# Fitting a minibinder to the surface of TagF

The surface this binder covers is a mostly helical patch where small alanines and larger nonpolar side chains lie among prolines and charged residues. It belongs to TagF, a type VI secretion system-associated protein from Amaricoccus solimangrovi. All structures and binding outcomes here come from computation, and none has been measured.

Target sequence: MGRFRVARGQRRQSLRPQDVLELHMSGPVLNAPGFFGKLPATGDFVSRGLSGARVAALDRWISRHVAPRGPAAAFCFLHPALPTESTTGVVLPSRDGAGRAFPLTLAAPGGLAPAIWYAALAEAGEAAARGGIDADTLAARLAAFPPPPKQGAGVQSLLLWRLGETPRAIDPEAPGAAFDRFLATTGVA

Starting minibinder, 67 residues: MTKKERLEELLKELEEEGDPDDPDVQFLVRLARNVLAKADKSKKISENNLEQAIELLENMLAKIRRQ

Backbone model:
Amino acid sequence: MGRFRVARGQRRQSLRPQDVLELHMSGPVLNAPGFFGKLPATGDFVSRGLSGARVAALDRWISRHVAPRGPAAAFCFLHPALPTESTTGVVLPSRDGAGRAFPLTLAAPGGLAPAIWYAALAEAGEAAARGGIDADTLAARLAAFPPPPKQGAGVQSLLLWRLGETPRAIDPEAPGAAFDRFLATTGVA
Amino acid sequence: MTKKERLEELLKELEEEGDPDDPDVQFLVRLARNVLAKADKSKKISENNLEQAIELLENMLAKIRRQ
Repeated sequence: MGRFRVARGQRRQSLRPQDVLELHMSGPVLNAPGFFGKLPATGDFVSRGLSGARVAALDRWISRHVAPRGPAAAFCFLHPALPTESTTGVVLPSRDGAGRAFPLTLAAPGGLAPAIWYAALAEAGEAAARGGIDADTLAARLAAFPPPPKQGAGVQSLLLWRLGETPRAIDPEAPGAAFDRFLATTGVA
Repeated sequence: MTKKERLEELLKELEEEGDPDDPDVQFLVRLARNVLAKADKSKKISENNLEQAIELLENMLAKIRRQ
């Protein structure tokens, strides 16, 4: 059955399918980073440059595993599925205009990026977390970033690290003592 | 010298002095090009993007020149 009907001799219109498919192979199609969290310049949660699904997944992950532990300093991450694609970026301590603490997360879909990508993200996010730039300015800074490369095939773990350090693998389903230890020592000498 | 002109100068220096196979150099070259391509969109936001890119490229060039 099913086969169908399109074969009634009619020519599909002149669209060239390879132009659509070749966009899949282009690195420039990857998204630039966006952000989610709290900033002193805002009175509540804010997000820019992220899909609604990714914001919801970040909110759940940060609220469940990061915010209750109260990290004192920035850290980098690569998460294998937020919600269905790998996502990488930086998480920073932050607060809203009323002083209520909640992390600022800057992130993009993709795999591991160059070290300077994370350092530049962190610098932009820290300016916002200090109240030095507002949400629109932060979004504009991030929109100029080249996106991370696409994640390759293979086994993927949650990776956490401090800027300039080697990523460490943690089980994303059971973060356990290693996650607790990592967050407890972040920014604490 | 304008911030746009300064960034153009720094980009040229980084293209000349940076290792073209270093992913960090590649990122900064692409960032600078993106910022320059968009410099006329919003004056206030363009200035902030220029300031960010200038600082990053200056820091990278200083690192390269110390080696």

The binder's second helix lies against the target's P114 to A120 and A144 to P146, while its third helix reaches the target's A120, T137, A140 and R141. Each round alters the best design so far and is compared with it.

## Round 1: D24I, F27Y, L31F

The binder's D24 hydrogen-bonds to the target backbone at A115 and I116. Its F27 nestles among the target's I116, W117, A120, F145 and P146, and its L31 touches A144 and F145.

Predicted binding is greatly reduced, and the changes are dropped. No reliable pose emerges. Isoleucine cannot make aspartate's hydrogen bonds, and the larger rings may crowd the site, but these effects cannot be separated.

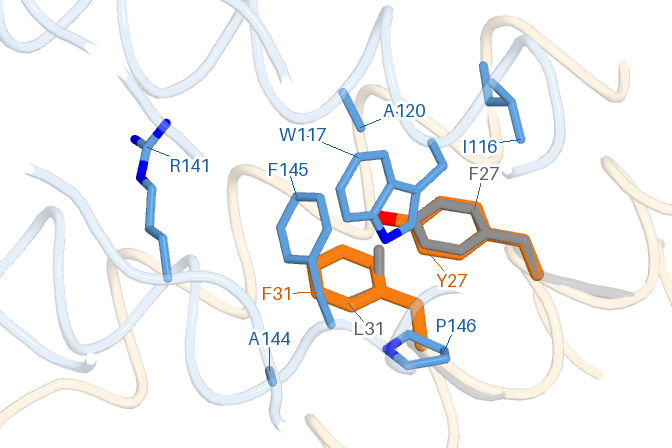
F27Y and L31F overlaid on the earlier pose near W117, A144 and F145, with old side chains gray, new ones orange and target residues blue. Throughout, dashed lines are the polar contacts of just the one model drawn; a bond that most other predictions lack is treated as absent in the text.

## Round 2: N34E

The binder's N34 rests on the target's A144 and hydrogen-bonds to its backbone.

This change alone is predicted to weaken binding sharply, so N34 stays. The variant cannot be placed with confidence. A plausible reason is that asparagine can donate a hydrogen bond to a backbone carbonyl, while glutamate cannot.

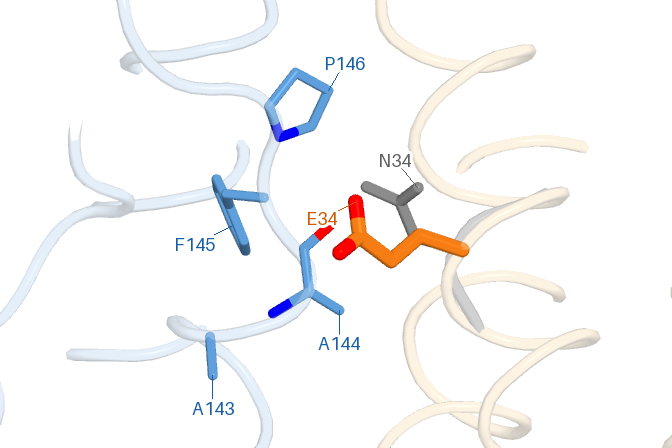
N34E overlaid on the earlier pose, beside target residues A143 to P146.

## Round 3: D24I, L31I, N34L

In the binder, D24 and N34 bond to the target backbone, and L31 covers the target's A144 and F145.

The variant scores far below the starting design and is discarded. Its pose is uncertain, though removing hydrogen-bonding side chains from both ends of this stretch probably costs it.

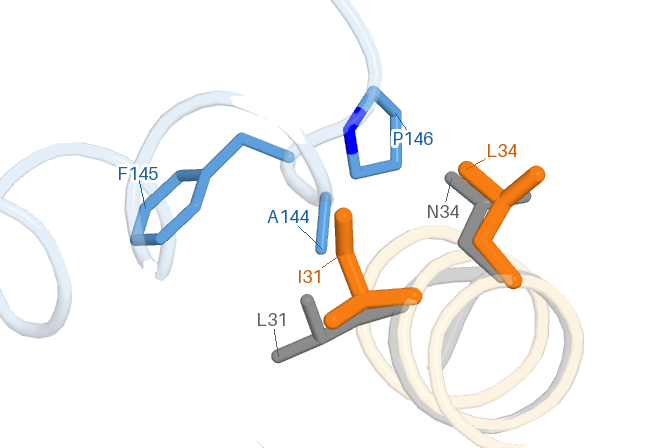
N34L and L31I overlaid on the earlier pose, near the target's A144, F145 and P146.

## Round 4: L31F, E55D, L56A

The binder's L31 meets the target's A144 and F145. On the third helix, E55 sits near the target's like-charged E123, and L56 touches A120.

Together the changes are expected to hurt badly, and none is kept. F31 adds the target's P146 and the binder's K38 reaches A144, but D55 and A56 make no lasting contact. Shortening these side chains may leave the third helix less supported.

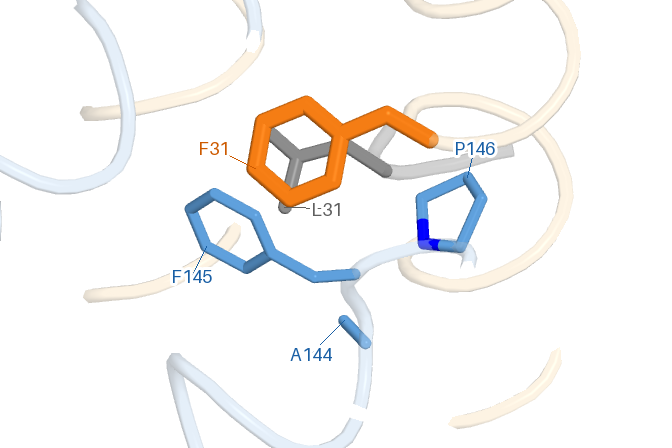
L31F against the target's A144, F145 and P146.

## Round 5: E55Y

This time the binder's E55, close to the negative charge of the target's E123, is changed alone.

Predicted binding is essentially unchanged, and E55 remains. Tyrosine lies against E123, so the lack of benefit suggests that the original repulsion costs little.

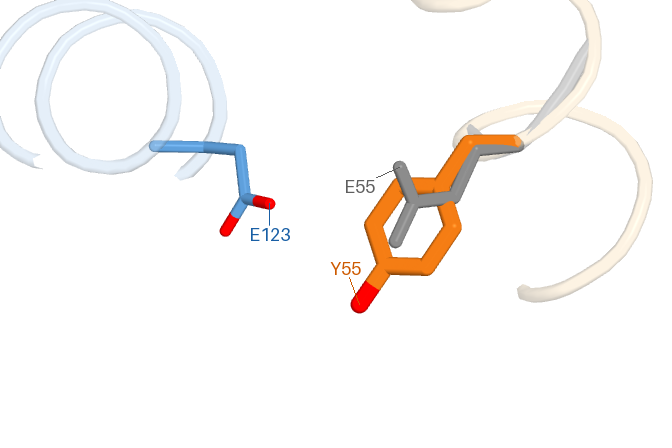
E55Y beside the target's E123.

## Round 6: N49D, Q52F

The binder's N49 hydrogen-bonds to the target backbone at A140 and touches R141. Its Q52 also touches R141 and hydrogen-bonds to it.

The pair is predicted to bind worse, leaving the starting design in place. F52 spreads across the target's A120, E123, A124, R141 and F145, but D49 only grazes A140 and R141. Losing the backbone bond may outweigh whatever the ring adds.

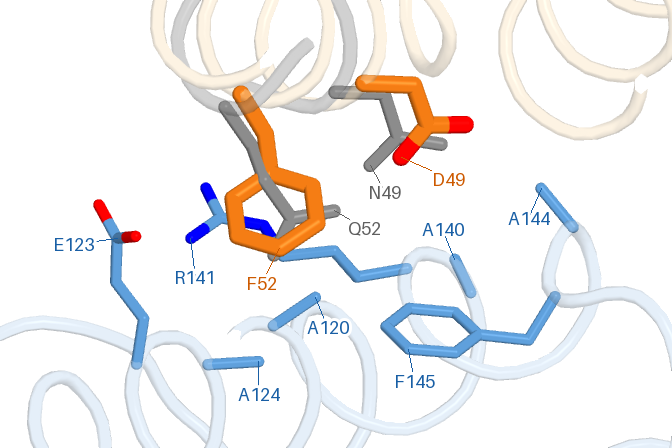
Q52F and N49D among the target's A120, E123, A124, A140, R141 and F145.

## Round 7: N59R

N59, on the binder's third helix, has no consistent contact with the target.

Predicted binding is improved, and this becomes the best design so far. R59 forms a salt bridge with the target's E123. The longer side chain probably helps by reaching surface that asparagine cannot.

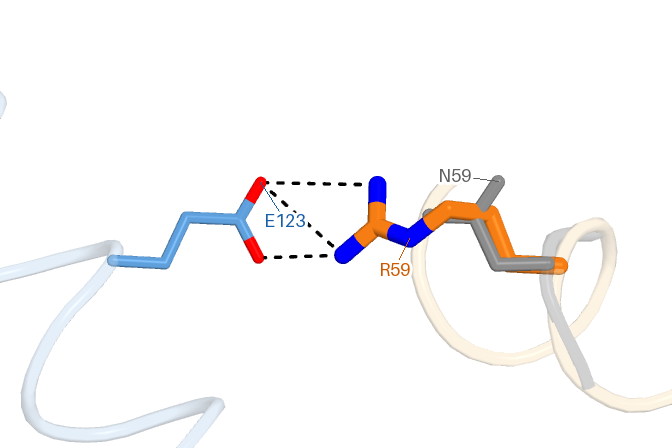
N59R with the target's E123.

## Round 8: N48D, Q52F

The binder's N48 touches the target's T137 and hydrogen-bonds to R141, which the binder's Q52 also leans against.

These changes are predicted to strengthen binding, and both are carried forward. D48 keeps T137 and forms a salt bridge with R141, while F52 covers E123, A124, R141 and F145. Elsewhere, the binder's I45 shifts from A140 to D136, and its D24 loses the bond to A115. Since Q52F also appears in round 6, N49D looks like the liability there, although neither round isolates it.

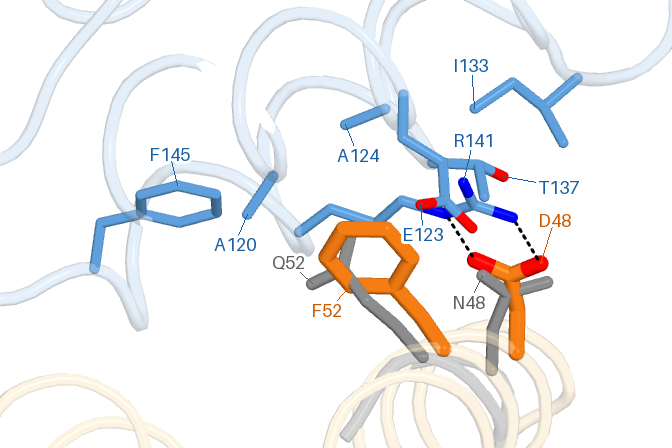
Q52F and N48D near the target's E123, A124, T137, R141 and F145.

## Round 9: R30E, F52L, R59P

The binder's R30 touches the target's P146, its F52 spans E123, A124, R141 and F145, and its R59 pairs with E123.

Predicted binding falls steeply, and the set is rejected. E30 still meets P146, but L52 retains only R141 and F145, and P59 loses the salt bridge. Proline may also distort the third helix.

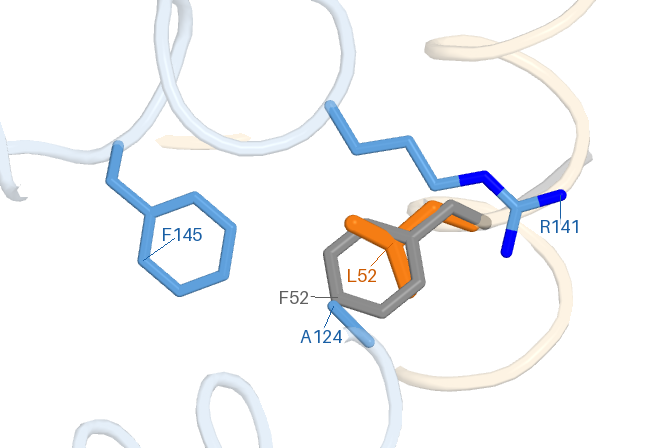
F52L beside the target's A124, R141 and F145.

## Round 10: L31E, N34S, F52L

The binder's L31 and N34 both contact the target's A144, while L31 and F52 share the target's F145.

This variant scores far below the best design so far and is set aside. The binder adopts another pose, with E31 at the target's A115, S34 disengaged, and L52 against W117, A120, F145 and P146. Placing a charge on a nonpolar patch and losing a backbone bond could both disfavor the original fit.

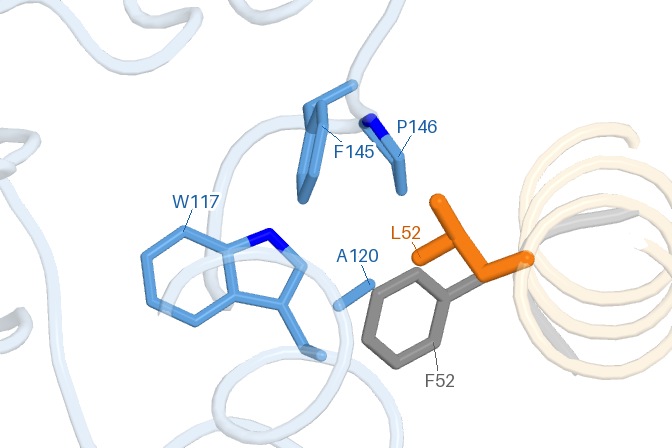
F52L with the target's W117, A120, F145 and P146.

## Round 11: D24E, R59F

The binder's D24 touches the target's I116 and bonds to its backbone, and R59 bridges to the target's E123.

Predicted binding holds about level, and neither change is adopted. E24 preserves aspartate's contacts, F59 finds no stable partner, and the binder's L28 leaves I116. The contacts do not explain why losing the salt bridge costs so little; it may be dispensable here, or E24 may compensate.

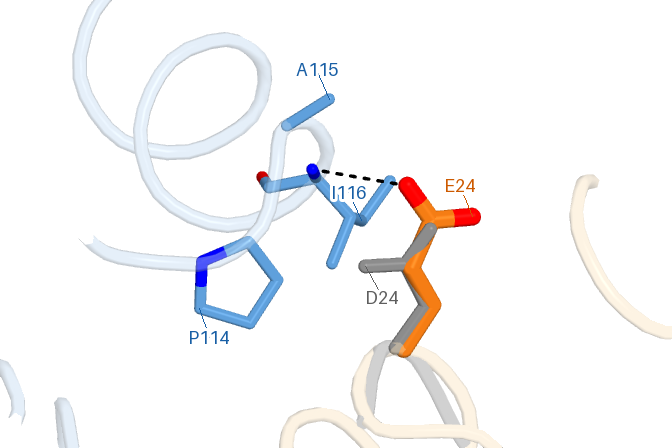
D24E next to the target's P114, A115 and I116.

## Round 12: L31M, D48F

The binder's L31 sits on the target's A144 and F145, while its D48 touches T137 and pairs with R141.

The result is predicted to bind much worse and is not kept. M31 trades A144 for P146. F48 still touches T137, but has a backbone hydrogen bond to R141 in place of the salt bridge. Either losing the A144 contact or putting a bulky ring beside R141 could be responsible.

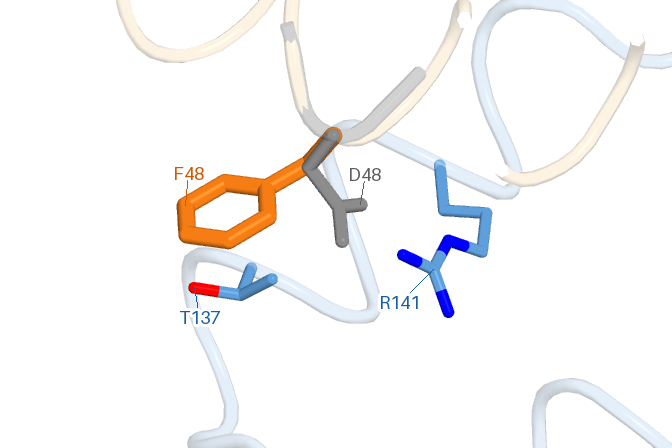
D48F beside the target's T137 and R141.

## Round 13: R30Q, L31H, I45H

The binder's R30 contacts the target's P146, its L31 contacts A144 and F145, and its loop residue I45 touches D136.

The combination is expected to help, and all three changes are kept. Q30 and H31 retain the old contacts, while H45 extends across D136, T137 and A140. The binder's D24 regains its bond to A115, and its K38 settles on A143 and A144. Broader coverage may explain the gain, but no single change can take the credit.

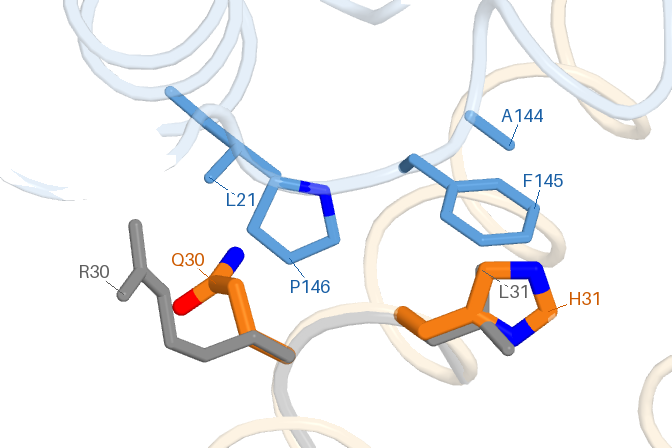
L31H and R30Q near the target's L21, A144, F145 and P146.

## Round 14: D48S

The binder's D48 lies against the target's T137 and forms a salt bridge with R141.

The variant scores about the same, so D48 stays. S48 hydrogen-bonds to R141, and the binder's N49 now touches that arginine too. A small polar partner for R141 seems sufficient, even without a charge.

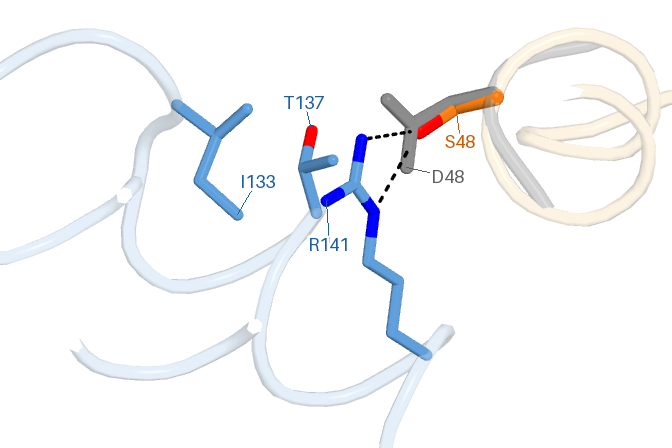
D48S with the target's I133, T137 and R141.

## Round 15: F27H, K38P, F52L

The binder's F27 occupies the target's nonpolar patch around W117 and F145. Its K38 touches A143 and A144, and its F52 covers A120, E123, A124, R141 and F145.

Predicted binding is heavily reduced, and the changes are dropped. In a different pose, H27 lies among the target's P114, P146 and P149 and bonds to the backbone of P147. P38 loses contact, and L52 moves to A144 and F145. Losing both phenylalanines probably loosens the nonpolar center, and proline may disrupt the second helix.

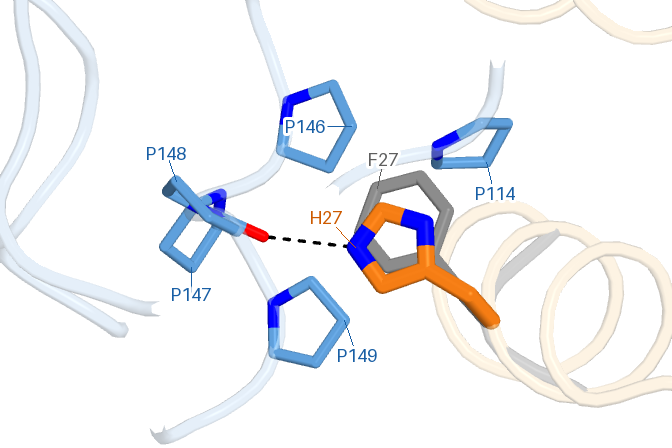
F27H among the target's P114 and P146 to P149.

## What this target wants from a binder

The best design overall comes from round 13 and is predicted to bind far better than the start. It carries R30Q, L31H, I45H, N48D, Q52F and N59R, and its interface is modelled with confidence.

Final sequence: MTKKERLEELLKELEEEGDPDDPDVQFLVQHARNVLAKADKSKKHSEDNLEFAIELLERMLAKIRRQ

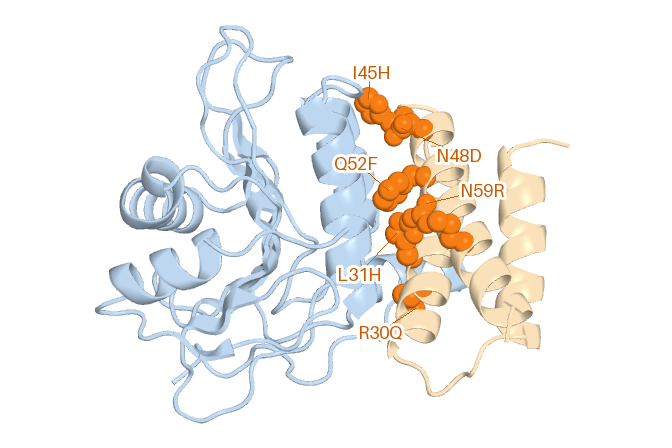
The final complex, with the target pale blue, the binder pale orange and side chains that differ from the start as orange spheres.

The predictions favor phenylalanines at binder positions 27 and 52, around the target's A120 and F145. They also favor side chains that hydrogen-bond to the target backbone: aspartate or perhaps glutamate at 24, and asparagine at 34 and 49. Of these positions, only 34 is tested alone.

At the edges, the predictions favor a small polar residue at binder position 48 for the target's R141. Arginine at 59 is expected to help near the target's E123, though it may be replaceable, and position 55 accepts glutamate or tyrosine. Histidines at 31 and 45 fit well alongside glutamine at 30.

The clearest thing to avoid is glutamate at 34. The combined changes also argue against nonpolar replacements for the backbone-bonding residues, aspartate at 49, leucine at 52, a bulky ring at 48, a negative charge at 31, and proline in either contacting helix.